How does a binder grip a patch that mixes charged side chains with small, nonpolar ones? The site considered here, on 7,8-dihydroneopterin aldolase from Opitutaceae, sets arginines, glutamates and an aspartate beside alanines and a glycine-proline loop. A nanobody has to cover the nonpolar parts without burying charges that lack a partner. All the structures and binding effects below come from computation, and none has been measured.

Target: MSTDSITLSRMRFHSCHGALPEEKTRPQPWEVTVTLELPLDEAGRTDDLEKTIDYRRIHEAARAVMEGPPVNLVETLACRIAEDLLRAFAQVRAVSVDVTKLKPPVDFDFDGLKARVRRERK

Starting nanobody: QVQLQESGGGLVQPGGSLRLSCIASGRTSSILWIGWFRQVPGKERTFVSGINNVFGRLYYVNSVKGRFTISRDRAKNTVYLQMNSLKPEDTAVYYCAAKYPGELKNYWGQGTQVTVSS

A model of the two together, with the target as the first chain:
């Protein structure tokens, strides 16, 4: 059982998500990290682009959710990205998605709210 | 820039059906997602349903799940919203909307009125 993975780290978006009315009209900064668990041995041996996942397609999946219609919860964003990626790439055994709301509209000092989800292929 | 033209609105009795169409023209190949919003007078436009162009994920607001079906015909650059079991609460102007990757604003059609009343 391989632990090989591909990660796109800290993809940045400006998007209107959140439960408060002002959050649905005012873009906020977000970060998304995606990790796909899949075997990499064949791609590594053959140097063949057809044997791996095009990281531009990973970014497109995250963007489709992050720049899609507004939602209330960080958890919703993370879950949708994970589900879409698992559905899109049959060779992926598991997907981990971190979505960070960098500047939540609260009055205490911290580095943002992160939701992390992991989905495995059954 | 995409141009969107809606059609198919009208007056219908409760429990009835309508099918909305949105024809997209202009720059259509790079659209991130396309779908429908609706607006009741005095309120903001709210999301109804959409399709992303990356993986074809369909989105529905909870109040329309099971009653509305979004679909598209890629050959005609047309998105449809089949609206069944219509309720008076569905009365609104329905707008087709599209978004390009990396842009903050939606592109909108002119709107089509849907009125559900006895």
């Amino acid at each position: 059982m391989s632990t090989d993975s591909i990660t796109l780290s800290r993809m940045r978006f400006h998007s209107c998500h959140g439960a408060l009315p002002e959050e649905k009209t005012r873009p906020q900064p977000w970060e998304v990290t995606v990790t796909l668990e899949l075997p990499l041995d064949e791609a590594g041996r053959t140097d063949d682009l057809e044997k791996t996942i095009d990281y531009r397609r990973i970014h497109e999946a995250a963007r489709a959710v992050m720049e899609g219609p507004p939602v209330n919860l960080v958890e919703t964003l993370a879950c949708r990205i994970a589900e879409d990626l698992l559905r899109a790439f049959a060779q992926v055994r598991a997907v981990s998605v971190d979505v960070t709301k960098l500047k939540p509209p609260v009055d205490f000092d911290f580095d943002g709210l992160k939701a992390r989800v992991r989905r495995e292929r059954k | 820039q995409v141009q969107l033209q809606e059609s198919g609105g009208g007056l219908v009795q409760p429990g009835g059906s309508l099918r909305l169409s949105c024809i997209a023209s202009g720059r259509t190949s790079s659209i991130l997602w396309i779908g429908w919003f609706r607006q009741v007078p005095g309120k903001e436009r709210t999301f109804v349903s959409g399709i992303n162009n990356v993986f074809g994920r369909l989105y529905y607001v909870n109040s329309v799940k099971g009653r509305f079906t979004i679909s598209r015909d890629r050959a005609k650059n047309t998105v449809y919203l089949q609206m069944n079991s219509l309720k008076p609460e569905d009365t609104a102007v329905y707008y087709c909307a599209a978004k390009y990757p990396g842009e903050l604003k939606n592109y909108w059609g002119q709107g089509t009125q849907v009125t559900v009343s006895s």

Numbering runs sequentially along each chain, not by an antibody scheme. Every replacement is in the nanobody, and target residues are marked as such. Each round is compared with the working design, the best so far, which changes only when a variant beats it.

Problem: Would Arg57→Tyr with Tyr59→Trp, both in CDR2, make the nanobody bind better or worse?

Solution: Neither; the prediction is about the same, so the starting sequence stays. Arg57 forms salt bridges with target Glu83 and Asp84 but sits near the like charge of target Arg80. Tyrosine gives up both attraction and repulsion, resting against target Asp84 and Arg87. Trp59 keeps the contact with target Arg80 and adds target Gly68 and Pro69. The gains and losses may cancel.

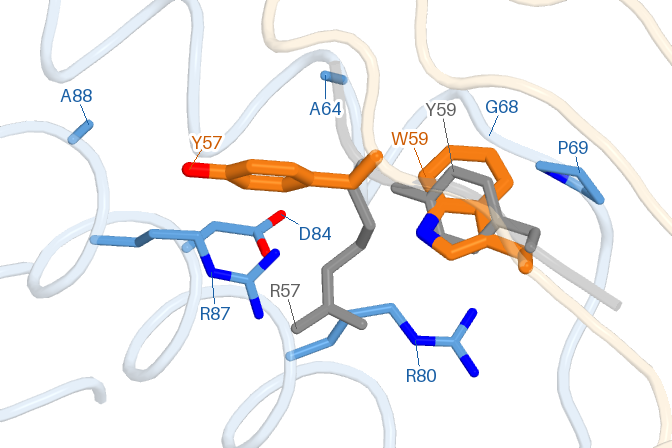
Arg57→Tyr and Tyr59→Trp near target Pro69, Arg80, Asp84 and Arg87, with old side chains gray, new ones orange and target residues blue. In every panel, a dashed line is a polar contact in that particular model; the text goes by what most predictions agree on, which may be fewer bonds.

Problem: Is Tyr100→Leu with Pro101→Tyr, in CDR3, harmful or helpful?

Solution: Very harmful, the model suggests. Tyr100 only grazes target Glu67, while Pro101 lies against target Arg63. The variant cannot be placed reliably, so its contacts are unknown. Exchanging a compact, rigid proline for a large aromatic could reshape the loop.

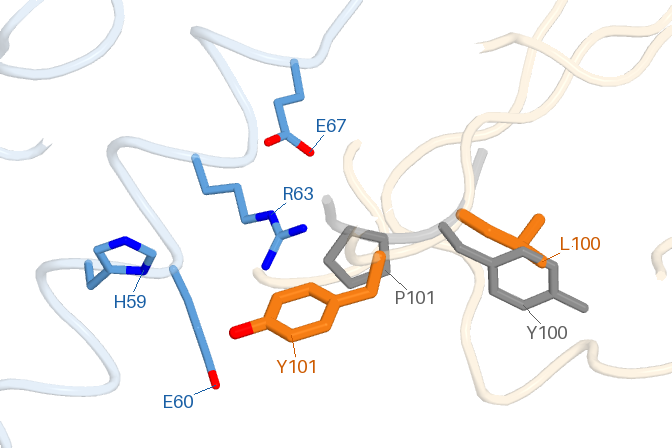
Tyr100→Leu and Pro101→Tyr beside target Arg63 and Glu67.

Problem: Would Arg57→Pro with Leu104→Pro be a gain or a loss?

Solution: A large predicted loss, with no dependable binding geometry. Proline cannot make Arg57's salt bridges, and it is shorter than Leu104, which reaches from CDR3 to target Pro27. Each new proline also removes a backbone hydrogen-bond donor and may strain its loop.

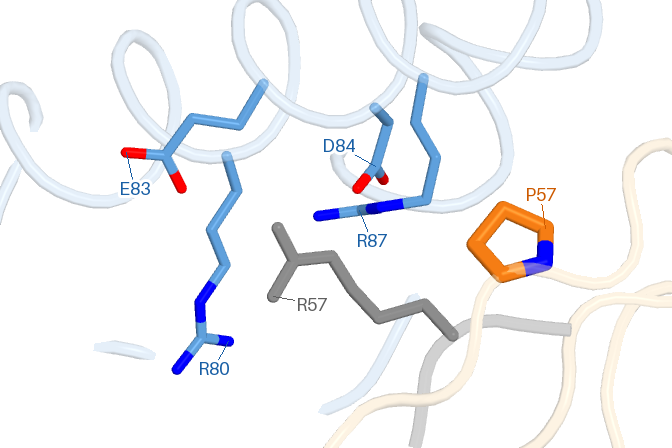
Arg57→Pro near target Arg80, Glu83, Asp84 and Arg87.

Problem: Does Leu32→Asn with Trp33→Phe, in CDR1, make for better or worse binding?

Solution: Far worse, by prediction. Leu32 nestles against target Arg63, Ala64 and Glu67. Trp33 hydrogen-bonds to the backbone of target Glu67 and covers target Gly68 and Pro69. The variant's position is uncertain, but asparagine is less hydrophobic than leucine, and phenylalanine lacks tryptophan's ring NH, so either could be responsible.

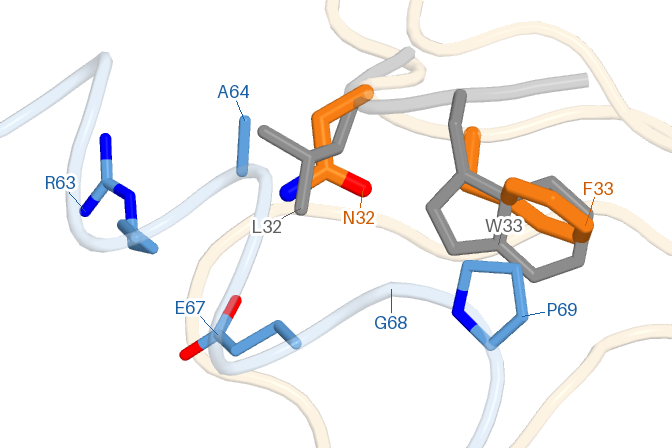
Leu32→Asn and Trp33→Phe with target Arg63, Ala64, Glu67, Gly68 and Pro69.

Problem: Does Leu32→Gln with Lys99→Arg hurt or help?

Solution: It is expected to hurt. Gln32 merely brushes the helix that leucine sits firmly against. In CDR3, Arg99 turns lysine's contact with target Glu67 into a hydrogen bond to its backbone, while Leu104 loses target Pro27. The new bond apparently does not make up for the looser fit.

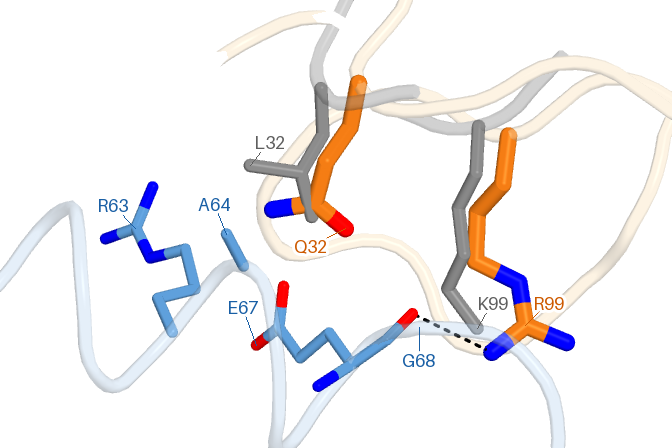
Leu32→Gln and Lys99→Arg with target Arg63, Ala64, Glu67 and Gly68.

Problem: Is Leu32→Phe with Tyr59→Phe a gain or a loss?

Solution: A heavy computed loss, and the model settles on no clear complex. Phenylalanine keeps position 32 hydrophobic, but its ring may be too bulky for leucine's spot by target Ala64. Position 59, next to target Arg80, loses its hydroxyl at the same time, so the cause stays open.

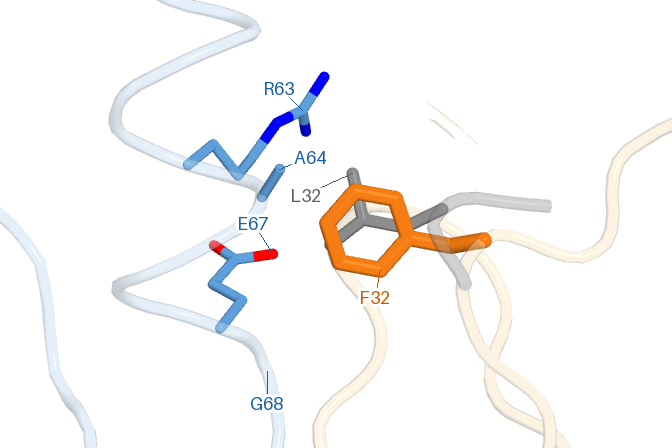
Leu32→Phe near target Arg63, Ala64, Glu67 and Gly68.

Problem: Would a variant with Trp33→Asn and Arg57→Gln bind better or worse?

Solution: Worse than the working design, as modelled. Asn33 hydrogen-bonds to the backbone of target Ala64 instead of Glu67 and no longer covers the glycine-proline loop. Gln57 still touches target Asp84 and gains a hydrogen bond to target Arg87, but the salt bridges are gone. These small polar contacts seem a poor exchange for a broad ring and paired charges.

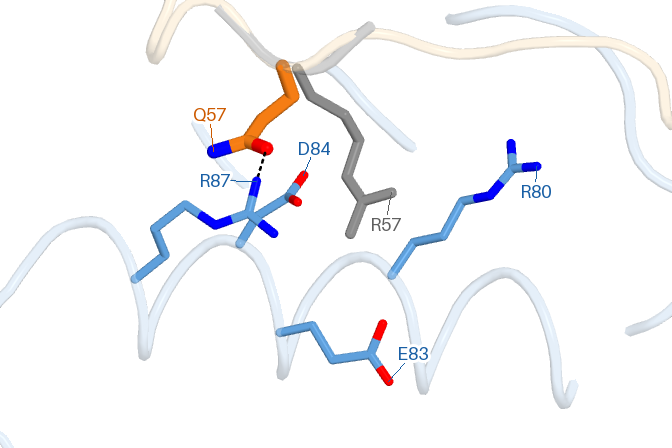
Arg57→Gln among target Arg80, Glu83, Asp84 and Arg87.

Problem: Is Trp33→Met with Lys99→Asn harmful or helpful?

Solution: Harmful, the prediction says, and it leaves the binding arrangement unresolved. Both original residues touch target Glu67. Methionine offers neither tryptophan's flat face nor its hydrogen-bond donor, and asparagine lacks lysine's reach and positive charge, so the hold on that residue may weaken from two sides.

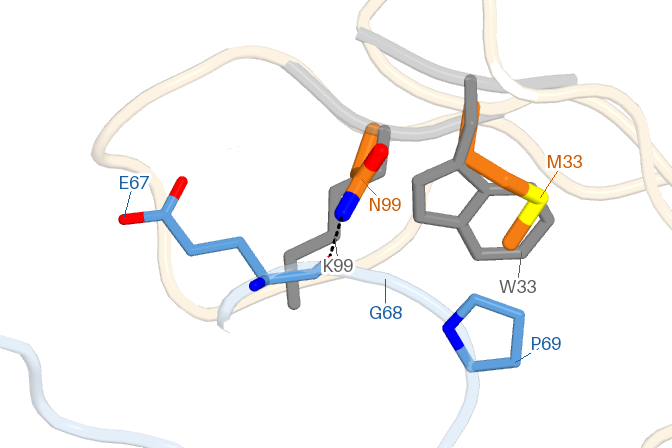
Trp33→Met and Lys99→Asn by target Glu67, Gly68 and Pro69.

Problem: Would Asn52→Arg with Phe55→His, in CDR2, bring a gain or a loss?

Solution: A steep loss is predicted. Asn52 sits against target Ala64, and Phe55 against target Ala61 and Ala88. Without a trustworthy model of the variant, one can only guess that a long, charged arginine fits badly there, or that the more polar histidine suits the alanines less.

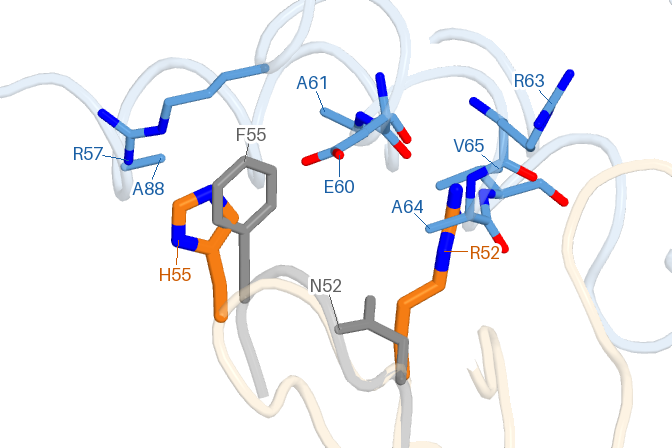
Asn52→Arg and Phe55→His near target Ala61, Ala64 and Ala88, with the variant laid onto the earlier design's pose.

Problem: Is binding better or worse with Asn52→Ile and Tyr100→Glu?

Solution: Neither; it is computed to be about the same, and the working design stands. Ile52 keeps target Ala64 and adds target Pro69, while Arg57 loses its close packing with target Asp84. Like tyrosine, Glu100 only skims target Glu67, which may explain why the like charge is tolerated.

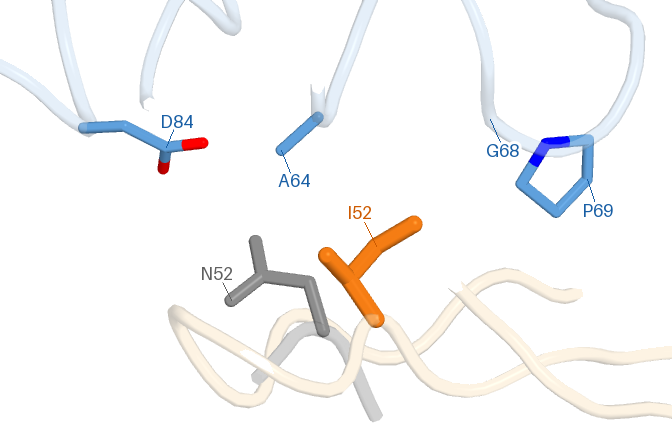
Asn52→Ile with target Ala64, Gly68, Pro69 and Asp84.

Problem: Is Phe55→Ile with Tyr100→Val harmful or helpful?

Solution: Severely harmful in the model, which finds no convincing placement. Both aromatics become β-branched residues, which might disturb their loops, and isoleucine may not span target Ala61 and Ala88. The old contacts do not settle the cause.

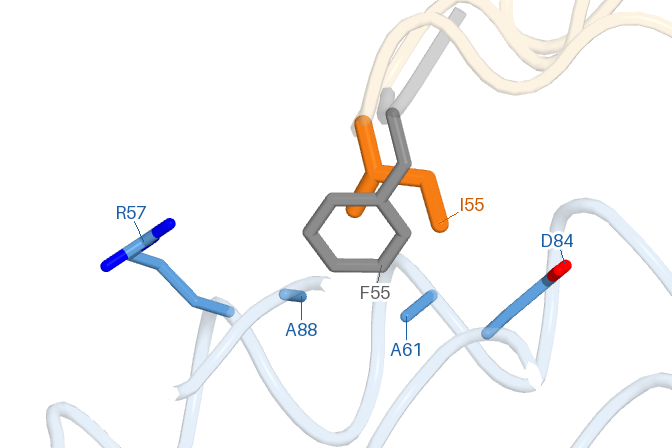
Phe55→Ile near target Ala61, Asp84 and Ala88.

Problem: Would Phe55→Trp with Pro101→Ile be a gain or a loss?

Solution: A predicted gain, and this becomes the working design. Trp55 leaves target Ala61 and lies across target Asp84, Arg87 and Ala88, while Ile101 keeps proline's contact with target Arg63. Elsewhere, Trp33 and framework Phe47 reach target Pro70, and Asn52 hydrogen-bonds to the backbone of target Ala64. Val54, Arg57 and Leu104 lose packing with target Glu60, Asp84 and Pro27, respectively. The benefit may come from this wider resettling rather than from one side chain.

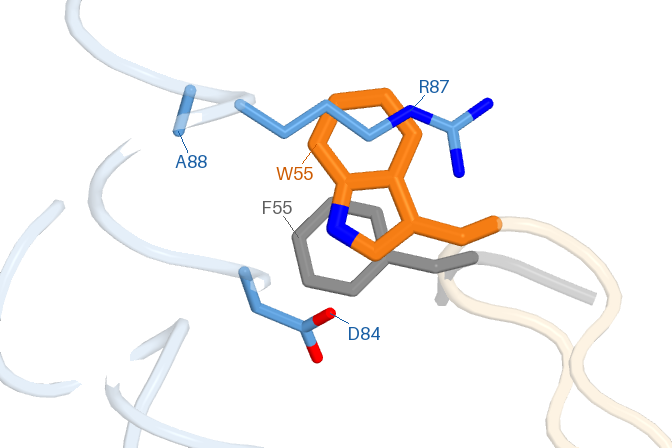
Phe55→Trp with target Asp84, Arg87 and Ala88, the old binder laid onto the new pose.

Problem: Would Arg57→Asn with Gly102→His bind better or worse than this new working design?

Solution: Much worse, according to the prediction, with the complex left in doubt. Asparagine cannot keep the salt bridges to target Glu83 and Asp84. Gly102 in CDR3 hydrogen-bonds to target Glu67 through its own backbone, a close approach that a histidine side chain could obstruct.

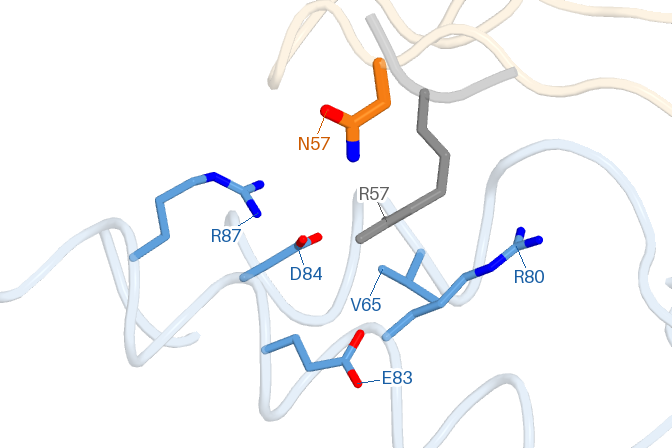
Arg57→Asn near target Arg80, Glu83, Asp84 and Arg87.

Problem: Is Glu103→Arg with Lys105→Gly, in CDR3, harmful or helpful?

Solution: Helpful, as computed, and both replacements are carried forward. Neither original residue has a steady target contact. Arg103 just grazes target Glu67, and Gly105 stays out of contact. However, Lys99 now forms a salt bridge with target Glu67, and Phe47 gains target Lys24. The effect is probably indirect: reversing a nearby negative charge may free Lys99, or glycine may let the loop relax.

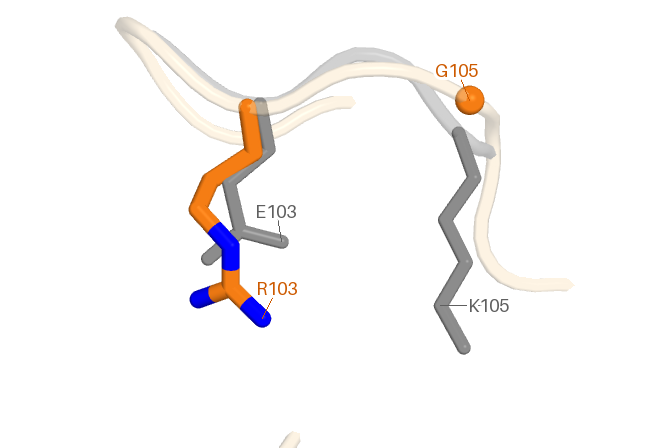
Glu103→Arg and Lys105→Gly, with no target residue close enough to be drawn.

Problem: Is Lys99→Gln with Tyr100→Phe a gain or a loss?

Solution: A major loss in predicted binding, with no reliable structure. Neutral glutamine cannot form the salt bridge to target Glu67. Position 100, only lightly in touch with that residue, loses just a hydroxyl. That makes Lys99 the likelier suspect, though the pair cannot prove it.

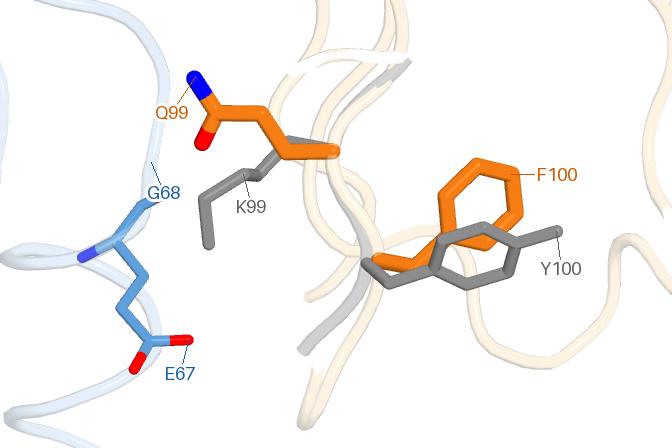
Lys99→Gln and Tyr100→Phe near target Glu67 and Gly68, with the variant laid onto the earlier design's pose.

Problem: Does Lys99→Ser with Ile101→Thr bind better or worse?

Solution: Far worse is the expectation, and the variant's position is again unclear. Serine removes the charge that pairs with target Glu67, and threonine offers less nonpolar surface to target Arg63. Both changes plausibly loosen CDR3's grip on the helix.

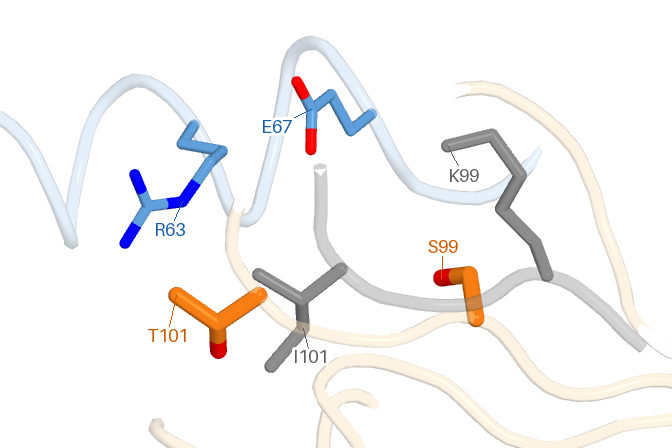
Lys99→Ser and Ile101→Thr beside target Arg63 and Glu67.

Problem: Is Trp55→Asn with Ile101→Pro harmful or helpful?

Solution: Helpful, the model indicates, and both are kept. Asn55 gives up tryptophan's packing and makes only glancing contact with target Ala64, Val65 and Asp84. The restored Pro101 still meets target Arg63, and Lys99 loses its salt bridge. These contacts do not explain the gain, though proline may stiffen CDR3 and asparagine may suit the CDR2 turn.

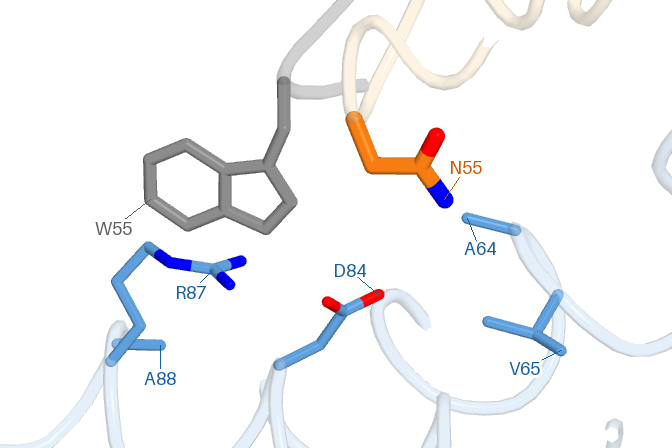
Trp55→Asn with target Ala64, Val65, Asp84, Arg87 and Ala88.

That variant is the best overall, predicted to bind far better than the start and with a confidently modelled interface. Its net replacements are Phe55→Asn, Glu103→Arg and Lys105→Gly.

Final nanobody: QVQLQESGGGLVQPGGSLRLSCIASGRTSSILWIGWFRQVPGKERTFVSGINNVNGRLYYVNSVKGRFTISRDRAKNTVYLQMNSLKPEDTAVYYCAAKYPGRLGNYWGQGTQVTVSS

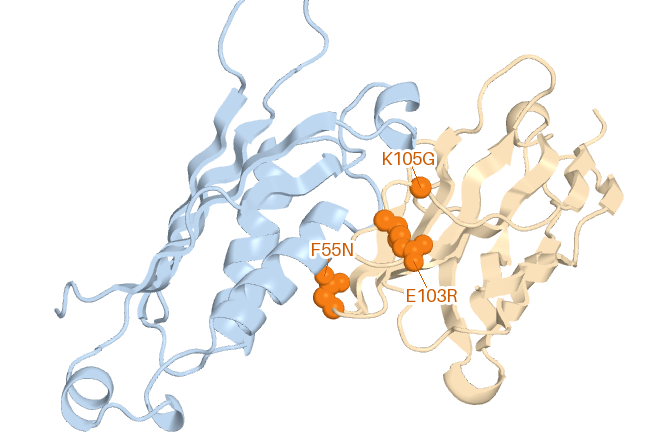
The whole final complex, with the target pale blue, the nanobody pale orange and side chains that differ from the start as orange spheres.

What does this target want? The predictions favor a close fit around target Ala64, Glu67 and the glycine-proline loop. Leu32 supplies a mid-sized hydrophobic side chain, and Trp33 a broad ring with a donor for the target backbone. Asn52 hydrogen-bonds to target Ala64, Gly102 to target Glu67, and a compact nonpolar residue at 101, proline or isoleucine, meets target Arg63. Phe47 and Tyr59 add aromatic cover on target Pro69.

Around this core, Arg57 pairs with target Glu83 and Asp84, although tyrosine holds level there alongside Trp59. The framework contributes too, with Glu44 bridging to target Arg26 and Phe37 touching target Thr25. Position 55 needs no large ring, and Arg103 with Gly105 is favored despite little direct contact.

Since every round changes two residues, the cautions are inferences. The predictions argue against polar or bulkier residues at 32, giving up Trp33, adding a side chain at 102, and prolines at 57 and 104. They also favor keeping Lys99: its salt bridge is absent from the final model, yet every variant that replaces it fares worse.